# Fitting a helical minibinder to the loops of a bacterial flavin reductase

The site on this bacterial flavin reductase family protein is mostly loop, with acidic side chains, small hydrophobic patches and exposed backbone lying close together. The chemical problem is to cover the nonpolar surface with a compact helical binder without burying polar groups that then lack a partner.

Target sequence: MNLVPSERPWQDAYHILIDAILPRPIAWVSTLGPDGERNLAPFSFFMPVSANPMTLAFAPMRRGRMPDVKKDTLRNIEACGEFVVNVVTRRHADAARRSAHRLPIDADEFERAGVSAAPSIDVAPPRIAESPVSFECVTHRIVDLGDEAGGGHLIIGRVLRVHLADELLDDRGRVVHGRLEPVGLIGAEDYLGLGGLFELARSD

Starting binder, 78 residues: SVEKLYEKAQKIKVKDIDEFLKELEKIINNTSDNRALIRLLHTLIVLKNKLDPKDPEEKKIREKAIKLIRKINRKRYQ

Predicted starting complex, target first:
Amino acid sequence: MNLVPSERPWQDAYHILIDAILPRPIAWVSTLGPDGERNLAPFSFFMPVSANPMTLAFAPMRRGRMPDVKKDTLRNIEACGEFVVNVVTRRHADAARRSAHRLPIDADEFERAGVSAAPSIDVAPPRIAESPVSFECVTHRIVDLGDEAGGGHLIIGRVLRVHLADELLDDRGRVVHGRLEPVGLIGAEDYLGLGGLFELARSD
Amino acid sequence: SVEKLYEKAQKIKVKDIDEFLKELEKIINNTSDNRALIRLLHTLIVLKNKLDPKDPEEKKIREKAIKLIRKINRKRYQ
Repeated sequence: MNLVPSERPWQDAYHILIDAILPRPIAWVSTLGPDGERNLAPFSFFMPVSANPMTLAFAPMRRGRMPDVKKDTLRNIEACGEFVVNVVTRRHADAARRSAHRLPIDADEFERAGVSAAPSIDVAPPRIAESPVSFECVTHRIVDLGDEAGGGHLIIGRVLRVHLADELLDDRGRVVHGRLEPVGLIGAEDYLGLGGLFELARSD
Repeated sequence: SVEKLYEKAQKIKVKDIDEFLKELEKIINNTSDNRALIRLLHTLIVLKNKLDPKDPEEKKIREKAIKLIRKINRKRYQ
């Protein structure tokens, strides 16, 4: 079959994206608000985009019921221009899932998730102490992708500093495959860890 | 040093925060280094979080801390 997304409800396009583009890496994003309130939430629309300068991007989606109400992560980034992307490992996948739930206004997402804040050096938002990889980012650009339900923003971040846990690294300072144990998202609620690895030779 | 100020904020008693904010404001006004301003911001967040927003007297002091947080944010913006 084939279809034209504009001729269908936006939810159909959403489900096709999350069921066909997989596994999706997860950006576990920590921010500060302009009054110093910390926030933590995961986003599965996430990718590396450039090595020079080191750049990554993620895309918070607008709420279906209230598309004009921006998520706290986006509001904080618009106001302050800084964020930290933390890698989600298998050990903390449930913590990342819990941080996606909306909390009461006076609740602390780090405490709810059972993770600790550690200080960043070049940006104000904290990193997650238990995450073995953190990227300290400043906003390069925010691109509005659509202002209706199911729309969103692409947040492009320049990486000023990377935190890498030493136990991940080989003698060359490279992350060893299998030591990180990252998780990705499949569909709405299914998670995938690293499975069987195979190599394709570059000599051809 | 800004690290000593941060350590002081971790241990400070609530009754002493208002006077400490006056000291911090003077330091913030004379600081332009980005990493130092970030650490001062971290210090203010610790102080803000020690203050009960439901207590009328602590709320007034908490608002002073928030004003300084906003001042740092403006100072770091071009």

All structures and effects here come from computation on modelled interfaces, not from experiment.

Replacements are always in the binder, and each step is compared with the reference, the best design up to that point.

## 1. Positions 42 and 73

With H to M at position 42 and N to M at position 73, predicted binding is much weaker. In the reference, H42 on helix 3 hydrogen-bonds to the backbone of target A124, and N73 on helix 4 to that of target P34. Methionine is poorly suited to either bond, but the variant cannot be placed reliably, so the cause remains open.

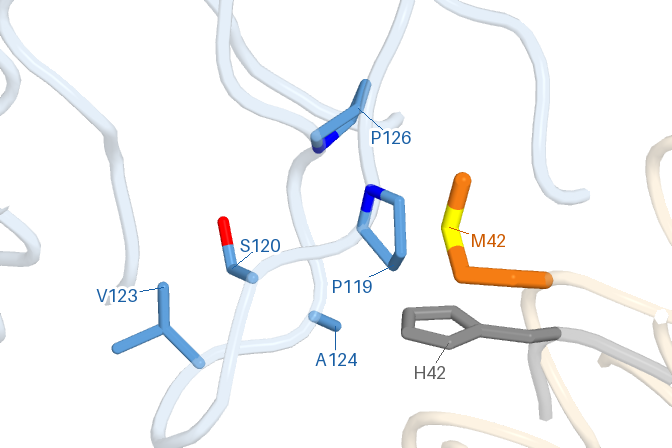
H to M at position 42 near target P119, A124 and P126, with the old side chain gray, the new one orange and target residues blue. The close-ups each come from a single predicted structure, whose polar contacts are dashed; the description keeps to bonds found in a majority of the models.

## 2. Positions 38 and 48

Changing I to F at position 38 and K to R at position 48 is computed to be very unfavorable, leaving no dependable binding mode. I38 rests against target D122 and V123, while K48 touches target G36 and pairs with E37. Arginine keeps the charge, so the bulky ring is the likelier problem, though the two are not separated.

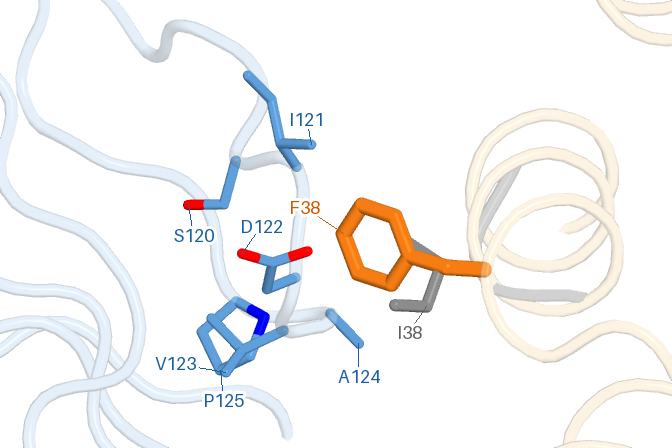
I to F at position 38, overlaid on the earlier pose beside target D122, V123 and A124.

## 3. Positions 13 and 39

For K to S at position 13 with R to L at position 39, the predicted effect is positive, and this becomes the reference. Loop position 13 has no steady target contact either way. R39 only grazes target P119, whereas leucine settles against it, plausibly a better match for the nonpolar ring.

Binder Y6 now also reaches P119, I38 reaches target A124 and H42 reaches target P126. K48 loses its contacts with G36 and E37.

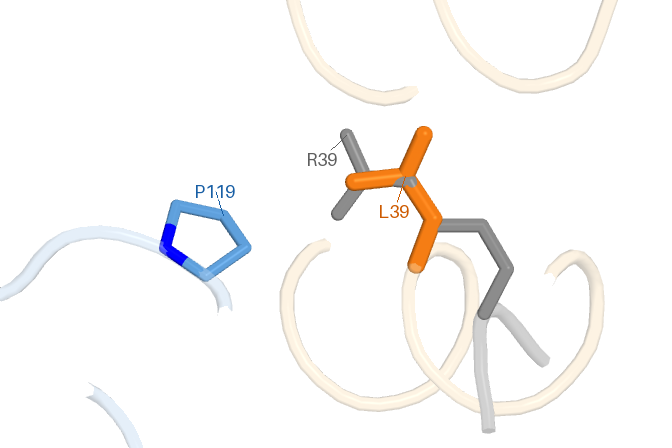
R to L at position 39 beside target P119.

## 4. Positions 69 and 76

Predicted binding is far weaker with I to R at position 69 and R to W at position 76, and the placement becomes uncertain. I69 lies on target D35 and G36, and R76 forms a salt bridge with target E82. The pair removes both a compact hydrophobe and a complementary charge from helix 4.

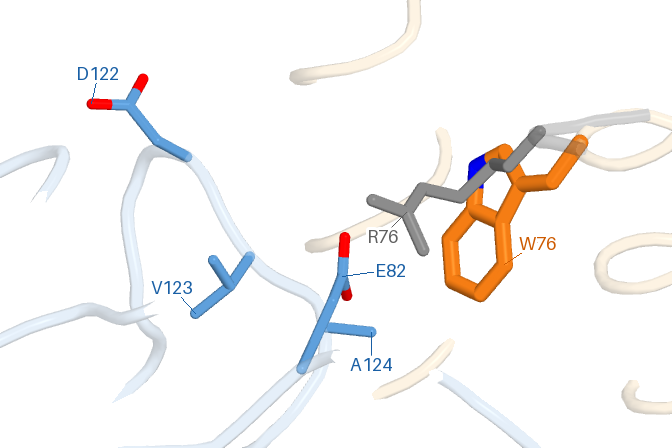
R to W at position 76 near target E82, D122 and V123.

## 5. Positions 66 and 70

I to N at position 66 and R to Y at position 70 have a negative predicted effect. Both residues face target D35: asparagine hardly reaches it where isoleucine made contact, and tyrosine leans on it without arginine's salt bridge. Binder K48 gains a hydrogen bond to the D35 backbone, but I45 loses target R38 and I69 loses G36, suggesting a looser hold on this loop.

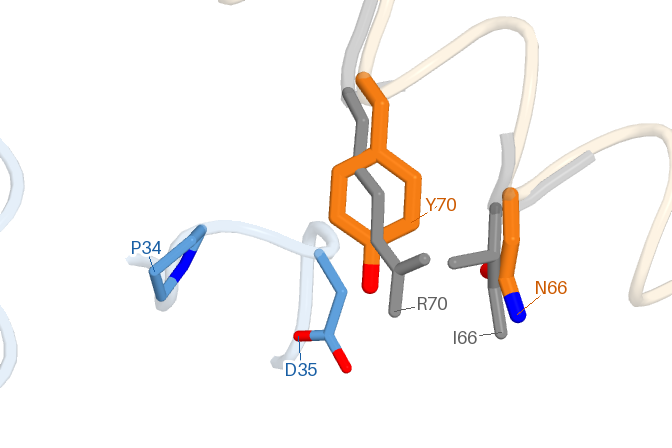
R to Y at position 70 and I to N at position 66 beside target P34 and D35.

## 6. Positions 10 and 42

With Q to L at position 10 and H to N at position 42, predicted binding is stronger, and both are carried forward. Position 10, on helix 1, stays off the target. N42 gives up P126 but keeps the P119 contact and the bond to the A124 backbone, so a smaller amide can do much of histidine's job. Binder K48 regains G36 and Y77 hydrogen-bonds to target E82. Neither replacement can be credited alone.

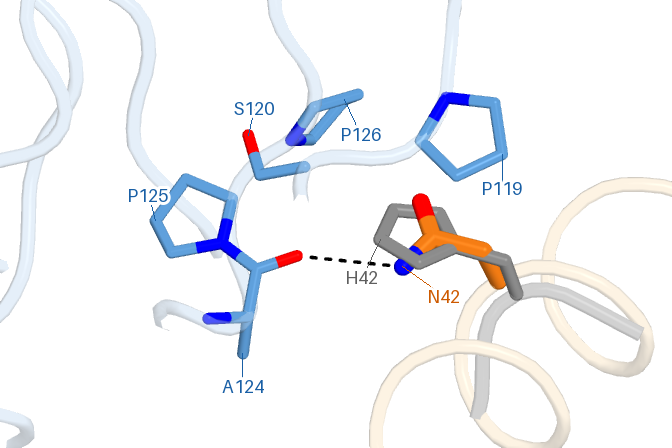
H to N at position 42 among target P119, A124 and P126.

## 7. Positions 69 and 76

The combination of I to F at position 69 and R to W at position 76 is computed to be strongly unfavorable, with no reliable placement. As in step 4, tryptophan removes the charge that pairs with E82, making it a common suspect. However, both replacements at 69 are also larger than isoleucine and could crowd D35 and G36.

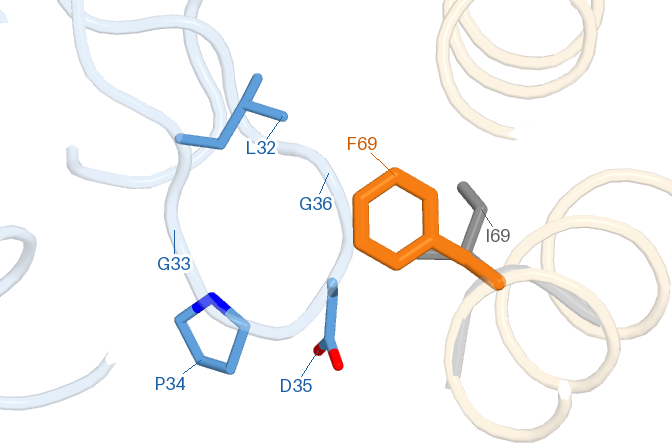
I to F at position 69, overlaid on the earlier pose near target L32, D35 and G36.

## 8. Positions 34 and 41

N to G at position 34 with L to Y at position 41 makes predicted binding much weaker. The binder loses a marginal contact with target D122, while Y41 keeps leucine's contact with A124 and adds target L32. These contacts do not explain the drop; glycine may destabilize helix 3, or the ring may fit poorly.

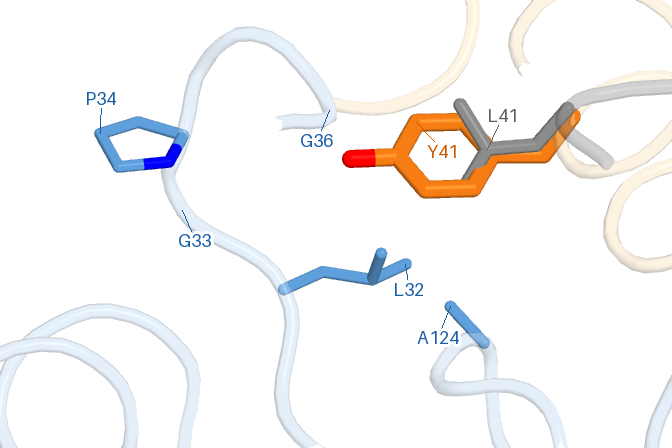
L to Y at position 41 near target L32 and A124.

## 9. Positions 41 and 48

The predicted effect of L to F at position 41 and K to D at position 48 is strongly negative, and the binding mode is unresolved. An aromatic ring again replaces the leucine against A124. Aspartate also puts negative charge by target G36, where the neighboring D35 and E37 could repel it.

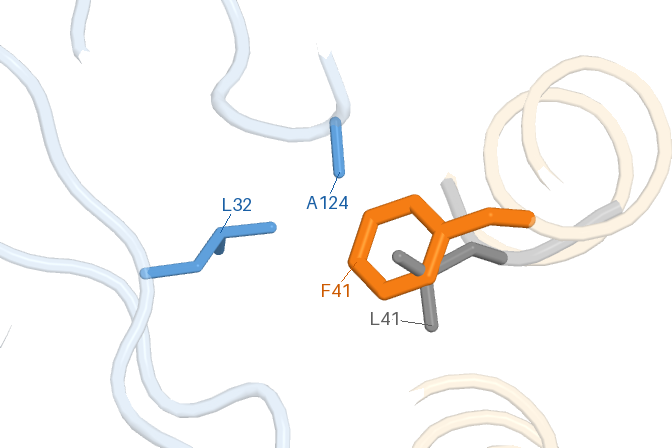
L to F at position 41 near target L32 and A124.

## 10. Positions 38 and 77

With I to F at position 38 and Y to F at position 77, predicted binding falls sharply and no trustworthy placement emerges. F77 lacks the hydroxyl that bonds to target E82 and the C80 backbone. Phenylalanine at 38 recurs from step 2, suggesting too little room against target D122, V123 and A124.

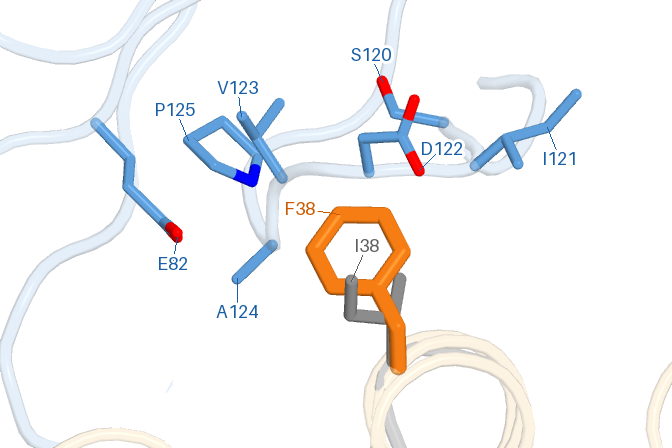
I to F at position 38, overlaid on the earlier pose along target S120 to P125.

## 11. Positions 13, 47 and 58

S to P at position 13, L to V at position 47 and E to Q at position 58 leave predicted binding essentially unchanged. None steadily contacts the target, before or after, and the reference is retained.

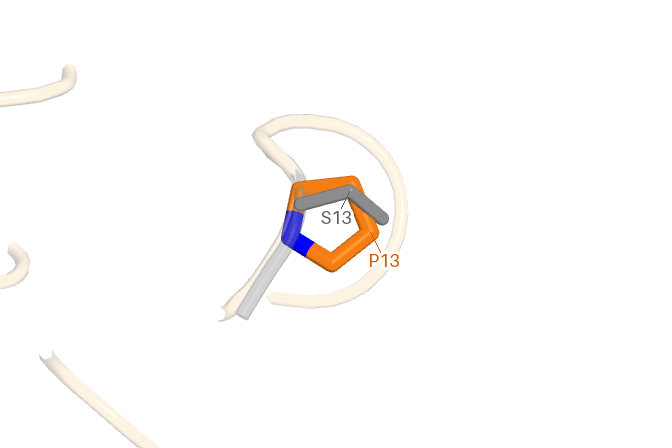
S to P at position 13, with no target residue close enough to draw.

## 12. Positions 35 and 49

Replacing R to T at position 35 and N to S at position 49 is computed to be highly unfavorable. Binder R35 lies along target I121 and forms a salt bridge with D122, despite the like charge of target R161 nearby. Threonine only brushes I121, and serine loses the hydrogen bond from N49 to target D108. Both seem too short. K48 meanwhile trades G36 for a bond to the D35 backbone.

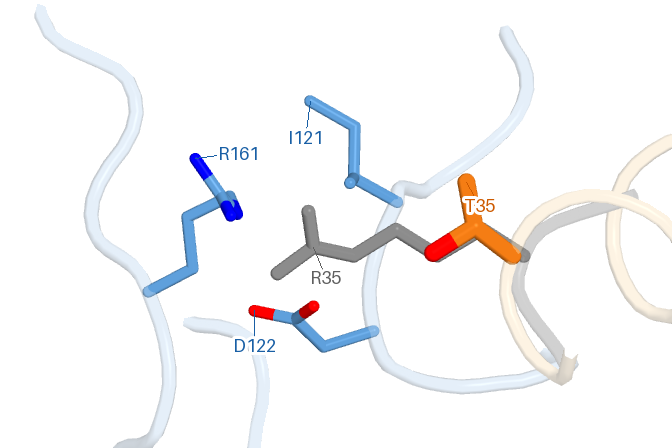
R to T at position 35 near target I121, D122 and R161.

## 13. Positions 35, 38 and 62

Predicted binding is far weaker after R to D at position 35, I to E at position 38 and R to Q at position 62, with no credible placement. R62 has no steady target contact. The other replacements put carboxylates where the binder meets D122, so repulsion is a reasonable inference.

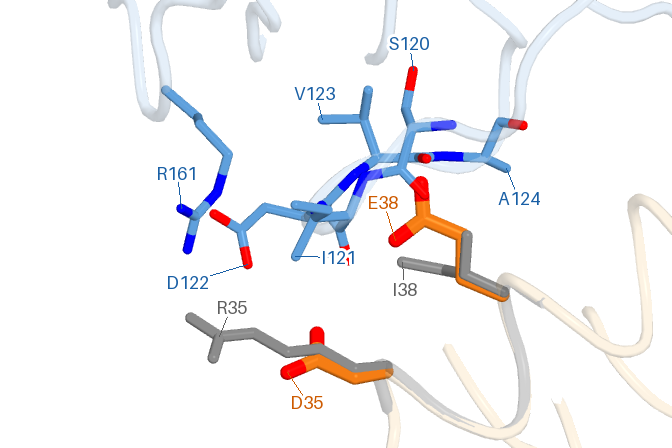
I to E at position 38 and R to D at position 35, overlaid on the earlier pose near target D122 and R161.

## 14. Positions 42 and 70

N to D at position 42 and R to S at position 70 have a large negative predicted effect, leaving the arrangement uncertain. Aspartate has asparagine's shape but cannot donate a hydrogen bond, which may matter at the A124 backbone. Serine cannot supply the salt bridge to D35.

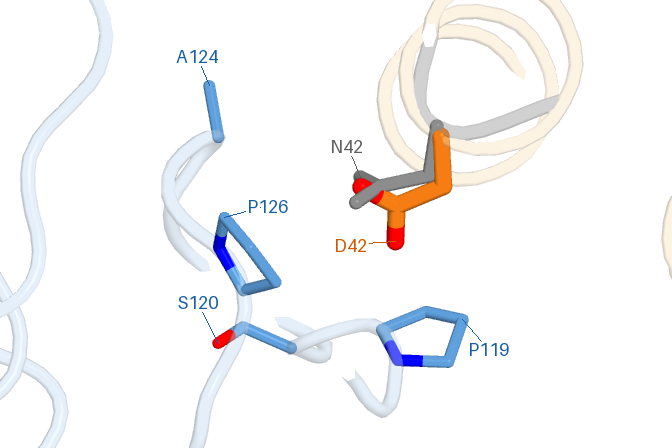
N to D at position 42, overlaid on the earlier pose near target P119 and A124.

## 15. Positions 63, 73 and 77

Together, E to D at position 63, N to A at position 73 and Y to A at position 77 are computed to be favorable and give a new reference. Position 63 stays off the target. The alanines give up hydrogen bonds to target P34, C80 and E82, so the contacts do not explain the gain. Those bonds appear dispensable, which shifts suspicion in step 10 toward F38.

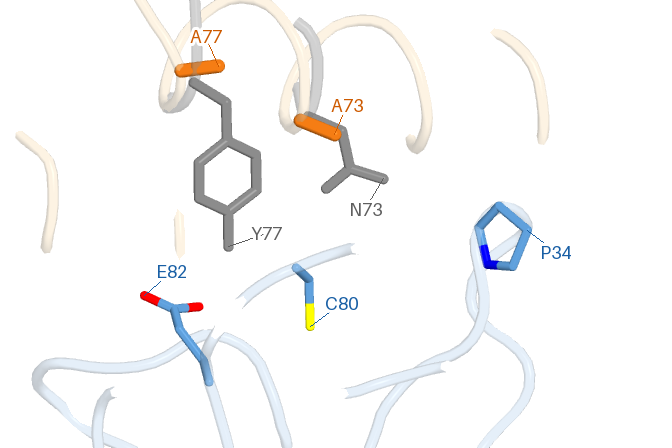
Y to A at position 77 and N to A at position 73 near target P34, C80 and E82.

## 16. Positions 35 and 38

With R to Q at position 35 and I to R at position 38, predicted binding is much weaker and the placement unreliable. Moving the positive charge one helical turn does not preserve the interface, perhaps because it sacrifices both the original D122 salt bridge and isoleucine's fit against V123 and A124.

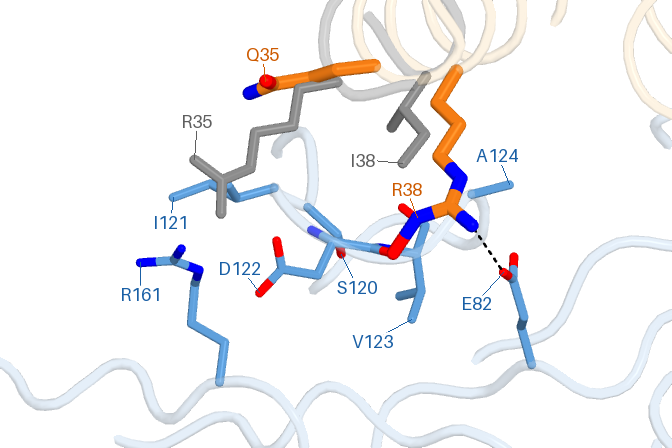
I to R at position 38 and R to Q at position 35 near target I121, D122 and V123.

## 17. Positions 35 and 42

The predicted effect is negative for R to Y at position 35 with N to M at position 42. Tyrosine still covers I121 but loses the salt bridge; methionine touches P119 and P126 but loses the backbone bond. Binder N34 gains a bond to the D122 backbone, while I38 loses A124. Nonpolar contact apparently does not repay the polar interactions removed.

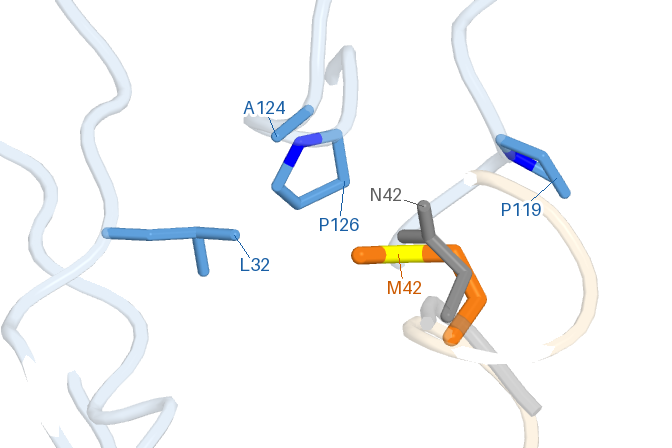
N to M at position 42 among target P119, A124 and P126.

## 18. Positions 39, 48 and 70

L to M at position 39, K to Y at position 48 and R to Q at position 70 are computed to be very unfavorable. M39 still meets P119. Y48 leaves G36 and only skims D35, Q70 offers D35 a neutral hydrogen bond in place of a salt bridge, and binder I45 loses G36. The loss probably centers on this acidic loop.

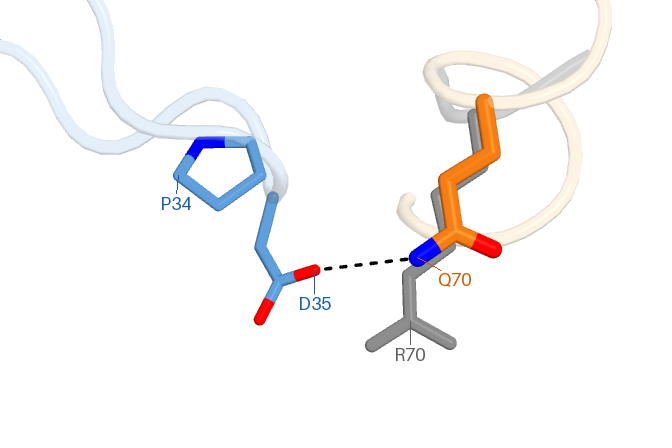
R to Q at position 70 beside target P34 and D35.

## What this target wants from a binder

The best design is the reference from step 15, which carries the replacements of steps 3, 6 and 15. Its interface is confidently modelled, and its predicted binding is much stronger than the starting binder's.

Final binder: SVEKLYEKALKISVKDIDEFLKELEKIINNTSDNRALILLLNTLIVLKNKLDPKDPEEKKIRDKAIKLIRKIARKRAQ

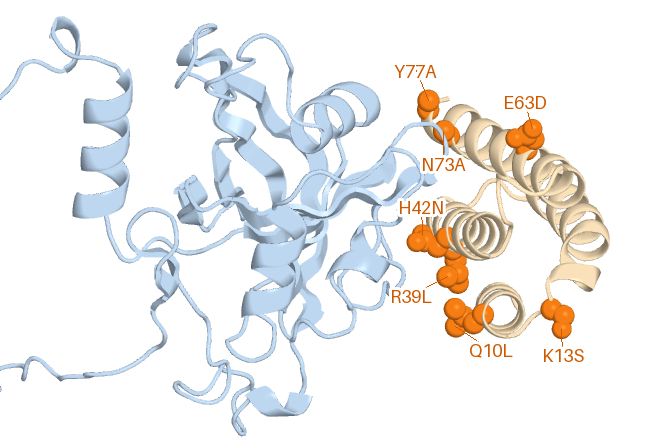
The final complex, with the target pale blue, the binder pale orange and side chains that differ from the start as orange spheres.

Because replacements always came in groups, these preferences are inferences. The predictions favor arginines at binder positions 35, 70 and 76, paired with target D122, D35 and E82. They favor aliphatic side chains between those charges: I38 and L41 against the stretch from target D122 to A124, L39 with Y6 on target P119, and I45, I66 and I69 around target L32, D35 and G36.

Position 42 appears to suit a small, neutral residue that can bond to the A124 backbone. Binder K48 by target G36 and N49 by target D108 are worth keeping, while alanine suffices at 73 and 77. The predictions argue against aromatic rings at 38, 41 and 69, acidic residues facing the target's acidic loops, and trading away the arginine salt bridges.